# Designing a minibinder against CzcR

The starting design is a 73-residue minibinder that rests a β-sheet and a loop against the transcriptional activator protein CzcR from an unclassified Halodesulfovibrio.

Target sequence, possibly one domain of the protein: MPTGAEGHTAFCSGFSFWRPAGVRNVYPEEYGMRKRILVVEDDPNVLEYMINFLQSGDYDAVGAQNGNTALNLASGTPFDLITLNMEMRNDSGAVVYKQLASGNYNRETPFIFVGGPKEIHQAIPNAVATVTKPFDPDRMLTIIRQTLGE

Starting binder: MSRREELKEVARDVLRKVRSGELPKNKWEKVKLPSDEEVTVHVLVKPKAVLLMAVKGDEAEYVKFTIEELEAQ

Backbone model:
């Protein structure tokens, strides 16, 4: 984001005014400017950790414990990235992926697969990586930042 | 000592180090548990809780301790 970052105050909200580089105001509308990540993970402890980890990295993280919840969320909300546990107990990762990627709001949303066949993302159009379990938080964050141009 | 109790002691030590400035937040640490087992932990220190991801090999444990319970004797 070149000079536009310094001067693009109007579309941030009725609040957003021109600001010096590197200074951010944290208002409800600017929370919506954070990249939004959907985390699909059926283990509540893993999900809680991942949500808190992503929030600490300045992301708006949203959790879904199953495919049905993930689909409900993704059918009404564009996400900037989706992480998907491919090895959930009661959901086929492949089916959940197809459902999420075929909706109106997330057709081009990048996916990171957690678990599943090695390198399965190479066969899937908007999948950018497959990470092994247990996920490595630092590697996950690196992939996310690279994917989102950060 | 149970696994949770060993990890609680790790959480206490990490909290102390973060509060003293000795350890930055959100960093992997190799630790030896009271049982002499070595694990690698990732830690998140939040205002009211510490969350741990403890890894050995291809297994991970995720535990959460409230600040209140970490400060209790």
């Amino acid at each position: 984001m070149p000079t536009g970052a310094e001067g693009h105050t109007a579309f941030c909200s009725g609040f957003s005014f021109w600001r010096p580089a590197g200074v951010r105001n944290v208002y409800p509308e600017e929370y919506g400017m954070r990249k939004r990540i959907l985390v699909v993970e059926d283990d509540p402890n893993v999900l809680e950790y991942m949500i808190n980890f992503l929030q600490s990295g300045d992301y708006d993280a949203v959790g879904a414990q199953n495919g049905n919840t993930a689909l409900n969320l993704a059918s009404g909300t564009p996400f900037d990235l989706i992480t998907l546990n491919m090895e959930m107990r009661n959901d086929s990762g492949a089916v959940v992926y197809k459902q999420l990627a075929s909706g109106n709001y997330n057709r081009e949303t990048p996916f990171i697969f957690v678990g599943g066949p090695k390198e399965i993302h190479q066969a899937i159009p908007n999948a950018v990586a497959t990470v092994t379990k247990p996920f490595d938080p630092d590697r996950m964050l690196t992939i996310i930042r690279q994917t989102l141009g950060e | 000592m149970s696994r949770r109790e060993e990890l609680k002691e790790v959480a206490r030590d990490v909290l102390r180090k973060v509060r003293s400035g000795e350890l930055p937040k959100n960093k992997w640490e190799k630790v030896k548990l009271p049982s002499d087992e070595e694990v690698t932990v990732h830690v998140l220190v939040k205002p009211k809780a510490v969350l741990l991801m403890a890894v050995k090999g291809d297994e991970a444990e995720y535990v959460k301790f409230t600040i209140e319970e970490l400060e209790a004797q």

All structures and outcomes here come from computation, with none measured experimentally.

The binder's His42, Leu44, Leu51, Met53 and Tyr62 gather around Tyr49 on a target helix. Further along that helix, the binder's Lys46 and Lys64 make polar contacts with Asn52 and Glu48. The binder's Trp28, Val55 and Ala60 meet a second patch of the target, from Pro134 to Asp138.

Each mutant carries one substitution and is compared with the parent sequence, meaning the best design so far.

## 1. Lys46 to Arg

Lys46, on the binder's second strand, hydrogen-bonds to the target's Asn52. What happens with arginine there?

Result: The substitution is predicted to be beneficial. Arginine keeps that bond, adds one to the target's Gln55, and lies against both residues and Ser56. Its broad guanidinium group probably suits this polar stretch of helix. The mutant becomes the parent sequence.

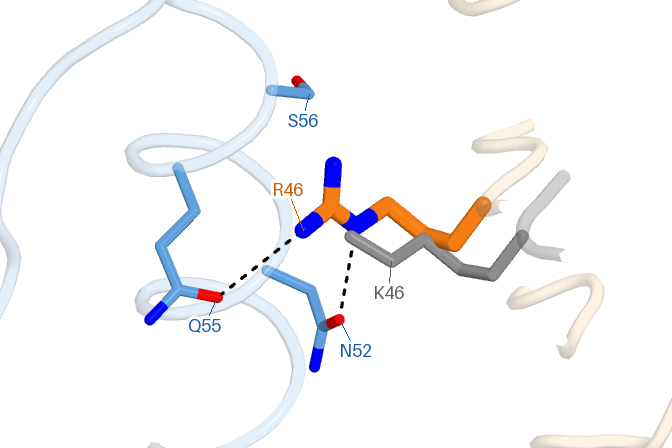
Lys46 to Arg beside Asn52, Gln55 and Ser56, with the old side chain gray, the new one orange and the target's residues blue. In every panel, a dashed line is a polar contact in that particular model; the discussion ignores those that don't recur across predictions.

## 2. Leu51 to Phe

How does an aromatic ring fare in place of Leu51, on the binder's third strand?

Result: The predicted effect is neutral. Phenylalanine keeps leucine's contacts with the target's Tyr49 and Asn52 and reaches Glu48, while the binder's Met53 and Tyr62 lose touch with the target's Phe135. Gains and losses may cancel, and leucine stays.

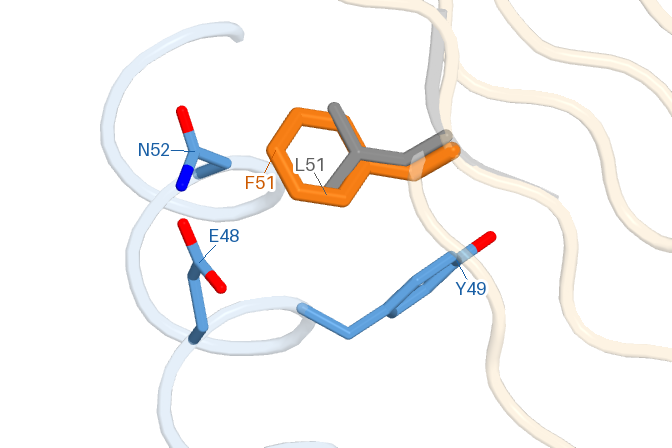
Leu51 to Phe, with the target's Glu48, Tyr49 and Asn52.

## 3. His42 to Asn

Histidine and asparagine can both form hydrogen bonds. What follows from exchanging them at position 42, on the binder's second strand?

Result: This mutant is predicted to be strongly deleterious. Histidine bonds to the target's Tyr49 and Asp138 and rests against Phe53 and Pro137. Asparagine retains only a bond to Tyr49, and the backbone bond to that residue disappears. The ring seems to supply a fit that a small amide cannot, so histidine stays.

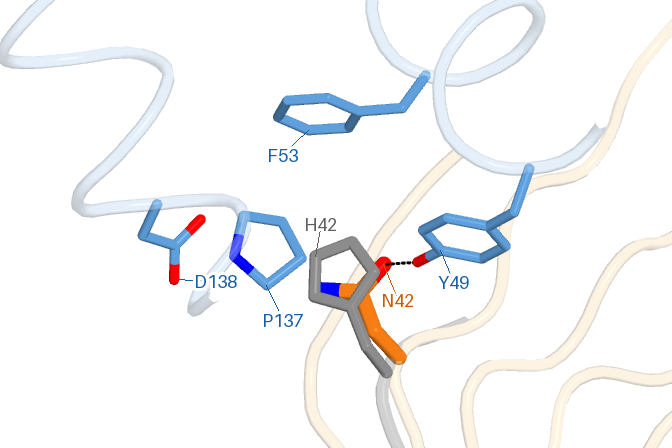
His42 to Asn, with the target's Tyr49, Phe53, Pro137 and Asp138.

## 4. Met53 to Phe

Met53, on the binder's third strand, touches the target's Tyr49, Pro134, Phe135 and Pro137. What does phenylalanine do here?

Result: A strongly deleterious effect is predicted, and the mutant cannot be placed reliably on the target. With no new contacts to inspect, one can only infer that a rigid ring crowds a space into which methionine can bend. The substitution is dropped.

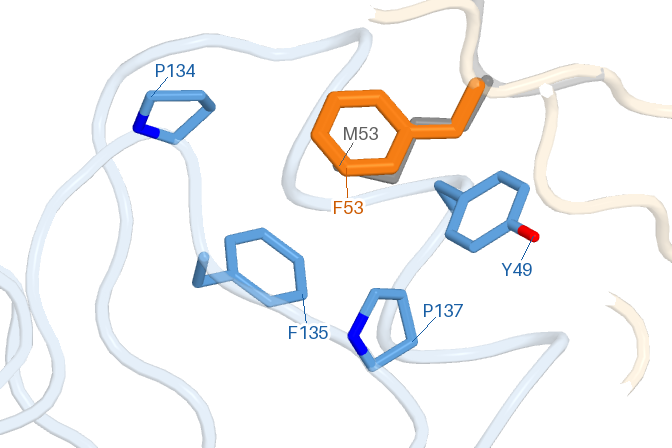
The binder's Met53 to Phe, with the target's Tyr49, Pro134, Phe135 and Pro137.

## 5. Met53 to Ala

What if the binder's Met53 is cut back to alanine?

Result: The change is predicted to be neutral. Of methionine's partners, alanine reaches only Tyr49. Other contacts shift, with the binder's Asn26 meeting the target's Pro137 and its Trp28 meeting Pro134, which may compensate. The site appears to tolerate spare room better than a ring. Methionine is retained.

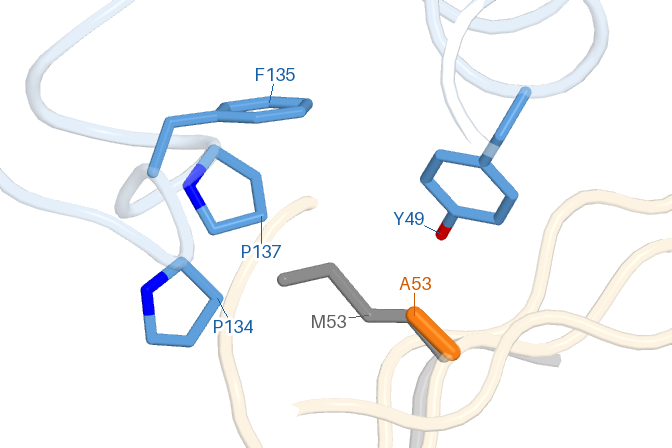
Met53 to Ala, with the target's Tyr49, Pro134, Phe135 and Pro137.

## 6. Leu51 to Ile

How does the binder respond when Leu51 becomes its isomer, isoleucine?

Result: The substitution is predicted to be strongly deleterious. Isoleucine still touches the target's Tyr49 and Asn52, but the binder's His42 loses its backbone bond to Tyr49, Arg46 leaves Ser56, and Met53 leaves Phe135. Unlike leucine and phenylalanine, isoleucine branches right next to the backbone, which may disturb how the sheet sits. Leucine stays.

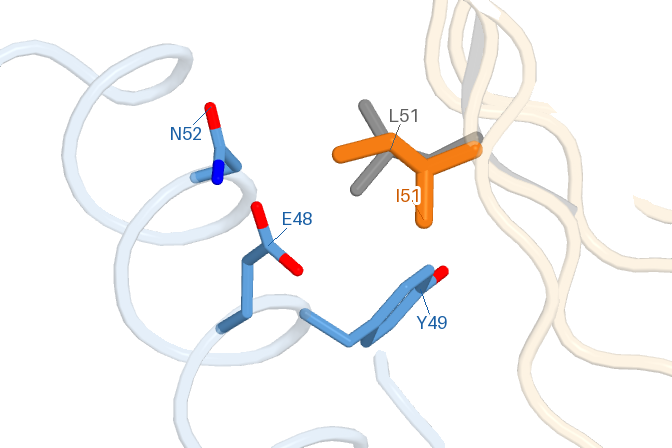
Leu51 to Ile, with the target's Glu48, Tyr49 and Asn52.

## 7. Arg46 to Leu

What is the effect of a hydrophobic leucine at the binder's position 46?

Result: Leucine is predicted to be deleterious. It touches the target's Asn52 but gives up arginine's hydrogen bonds and its reach to Gln55 and Ser56. A new bond from the binder's Asn26 to Ser56 apparently does not make up the loss. The parent sequence keeps arginine.

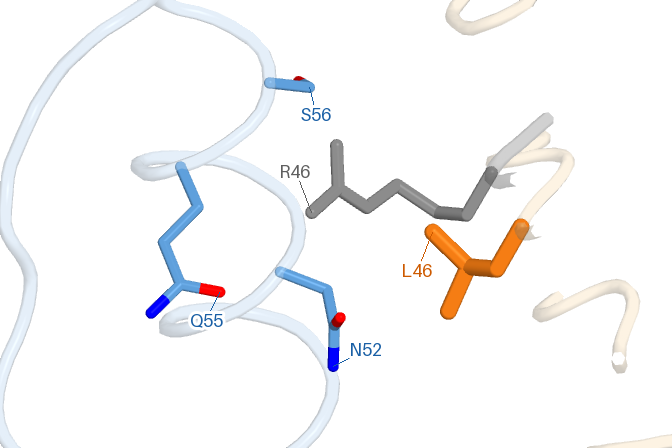
Arg46 to Leu, with the target's Asn52, Gln55 and Ser56.

## 8. Ala60 to Met

Ala60, on the binder's fourth strand, sits against the target's Pro134. How does the longer methionine fare?

Result: The prediction is strongly deleterious. Methionine still touches only Pro134, while the binder's Met53 loses Pro134 and Phe135, and its Tyr62 also loses Phe135. The added bulk probably props the sheet away from this target loop. Alanine is kept.

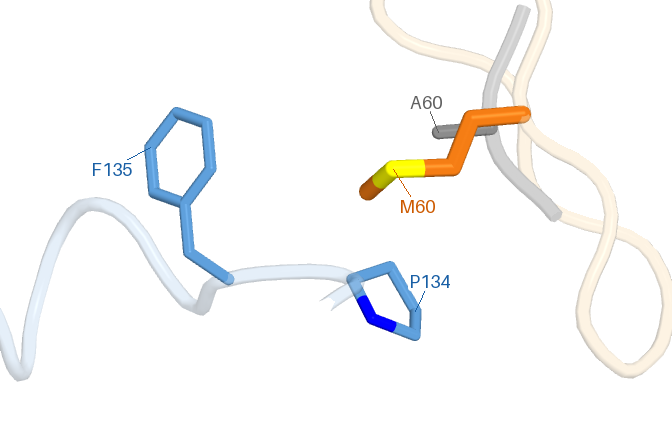
Ala60 to Met, with the target's Pro134 and Phe135.

## 9. Val55 to Trp

Val55, on the binder's third strand, also meets the target's Pro134. What does tryptophan do in its place?

Result: This substitution is predicted to be deleterious. The new ring keeps Pro134 and reaches the target's Asp136, but the binder's Trp28 loses its hold on Asp136, and Arg46 sits less snugly against Asn52. The two tryptophans may compete for room, and valine remains.

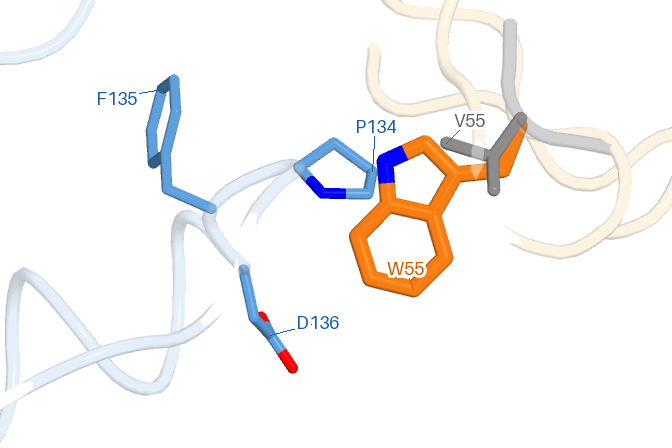
Val55 to Trp, with the target's Pro134, Phe135 and Asp136.

## 10. Glu59 to His

What happens when Glu59, on the binder's fourth strand, becomes histidine?

Result: A neutral outcome is predicted. Glutamate only grazes the target's Pro134, and histidine finds no consistent partner, so this position probably contributes little to the interface. The parent sequence is unchanged.

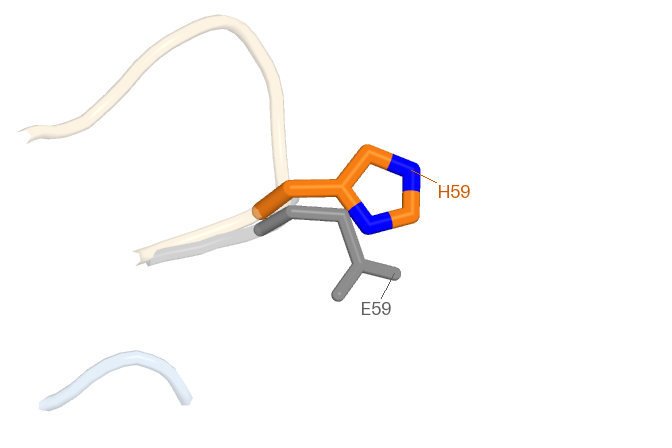
Glu59 to His, with no target residue near enough to be drawn.

## 11. Trp28 to Ile

Trp28, in a binder loop, hydrogen-bonds to the target's Asp136 and lies against it and Pro137. How does isoleucine compare?

Result: Isoleucine is predicted to be beneficial. It gives up Asp136, keeps Pro137 and gains the target's Phe53, a suitably nonpolar partner. The binder's Lys30 now forms a salt bridge with Asp138, and its Leu51 touches Glu48.

There are losses too: the binder's His42 gives up Phe53 and its side-chain bond to Tyr49, and Met53 leaves Pro134. The gain may therefore come from the rearrangement as a whole. This mutant becomes the parent sequence.

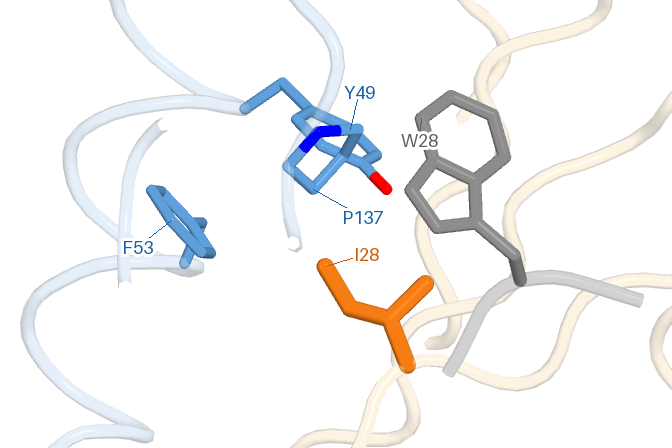
Trp28 to Ile, with the old binder overlaid on the new pose and the target's Tyr49, Phe53 and Pro137 drawn.

## 12. Leu52 to Arg

The binder's Leu52, on the third strand, only brushes the target's Tyr49. What does arginine do there?

Result: The mutant is predicted to be strongly deleterious and has no dependable bound arrangement. Target contacts do not explain this. Side chains alternate sides along a strand, so Leu52 probably faces the binder's core, where a charge could upset the fold. Leucine stays.

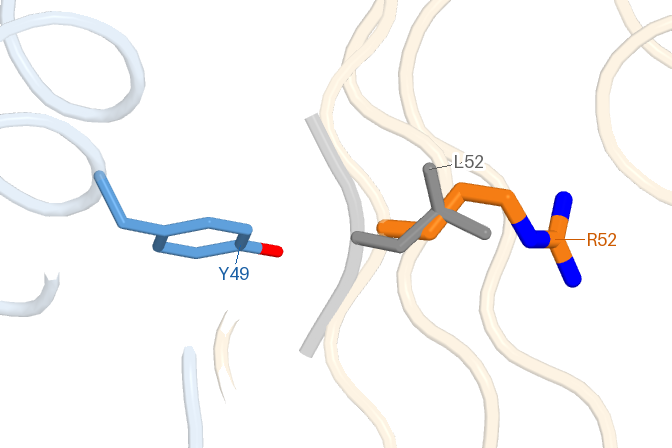
The binder's Leu52 to Arg, overlaid on the parent's pose, with the target's Tyr49.

## 13. Arg46 to Tyr

Tyrosine offers a ring and a hydroxyl. How does it compare with the binder's Arg46?

Result: Its predicted effect is strongly deleterious. Tyrosine bonds to the target's Glu48 and touches Asn52, but loses the bond to Asn52 and all contact with Gln55 and Ser56. The binder's Leu44 also parts from Tyr49. Across the residues tried here, a long, flexible hydrogen-bond donor seems to fit best, and arginine is retained.

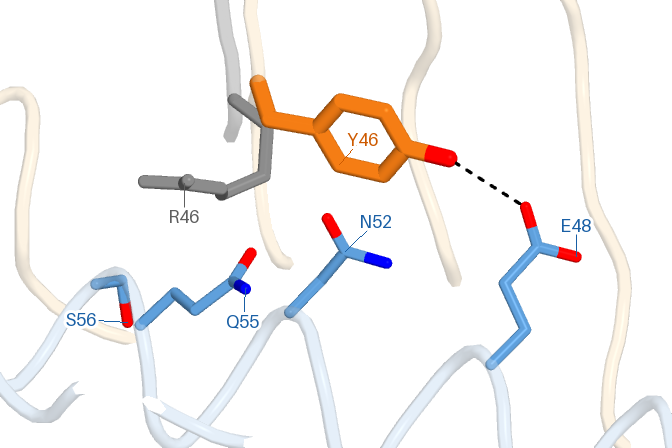
Arg46 to Tyr, with the target's Glu48, Asn52, Gln55 and Ser56.

## 14. Tyr62 to Phe

What follows when Tyr62, on the binder's fourth strand, loses its hydroxyl to become phenylalanine?

Result: The exchange is predicted to be neutral. Both rings lie against the target's Asn45, Val46 and Tyr49, suggesting that the hydroxyl adds little. Tyrosine remains in the parent sequence.

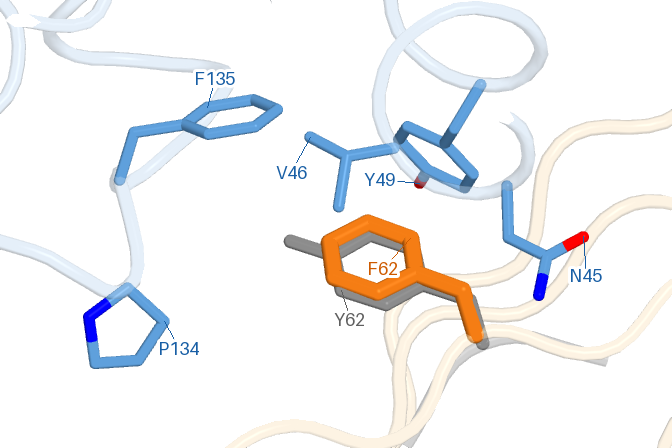
Tyr62 to Phe, with the target's Asn45, Val46, Tyr49, Pro134 and Phe135.

## 15. Met53 to Ile

The binder's Met53 now touches the target's Tyr49, Phe135 and Pro137. How does isoleucine, of similar size, fare?

Result: The substitution is predicted to be strongly deleterious, leaving the binder's placement uncertain. Since alanine is tolerated in an earlier parent and phenylalanine is not, the site plausibly accepts only small or slender side chains. Methionine stays.

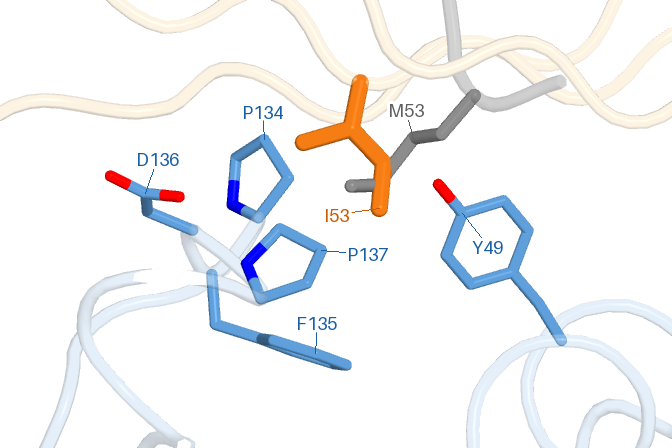
Met53 to Ile, with the target's Tyr49, Pro134, Phe135, Asp136 and Pro137.

## 16. Tyr62 to Thr

What happens when threonine, with a hydroxyl but no ring, replaces the binder's Tyr62?

Result: Threonine is predicted to be strongly deleterious. It keeps the target's Asn45 and Val46 but misses Tyr49. Further away, the binder's Ile28 loses Phe53 and Pro137, and the salt bridge from its Lys30 to Asp138 breaks. Given the result with phenylalanine, the ring probably steadies the whole pose. Tyrosine is kept.

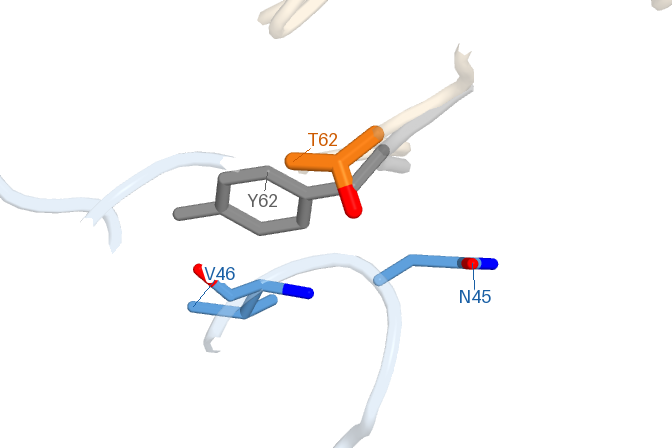
Tyr62 to Thr, with the old binder overlaid on the new pose and the target's Asn45 and Val46 drawn.

## The final design

The best design is mutant 11, which carries Lys46 to Arg and Trp28 to Ile. Together they are predicted to be strongly beneficial relative to the start, and the interface is modelled with confidence.

Final binder: MSRREELKEVARDVLRKVRSGELPKNKIEKVKLPSDEEVTVHVLVRPKAVLLMAVKGDEAEYVKFTIEELEAQ

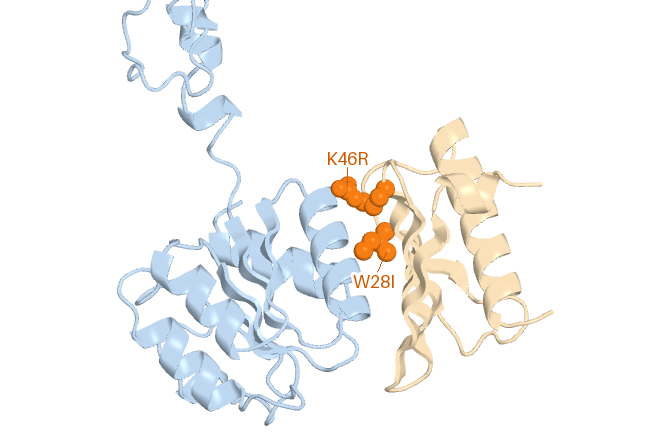
The final complex, with the target pale blue, the binder pale orange and the side chains that differ from the start as orange spheres.

## What this target wants from a binder

The predictions favor a sheet that surrounds the target's Tyr49, using histidine at binder position 42, an aromatic ring at 62, leucine or phenylalanine at 51, and methionine or alanine at 53. The binder's Leu44 also touches Tyr49, and its Lys64 pairs with Glu48, though neither is tested by substitution.

At the edges, they favor arginine at binder position 46 for the target's polar Asn52, Gln55 and Ser56, and isoleucine at 28 for its nonpolar Phe53 and Pro137, with the binder's Lys30 pairing with Asp138. The target's Pro134 is best met by the compact Val55 and Ala60.

On the binder, the predictions argue against added bulk at 55 or 60, isoleucine at 51 or 53, phenylalanine at 53, leucine or tyrosine at 46, and losing the ring at 42 or 62. They also disfavor arginine at 52, a position that probably supports the fold.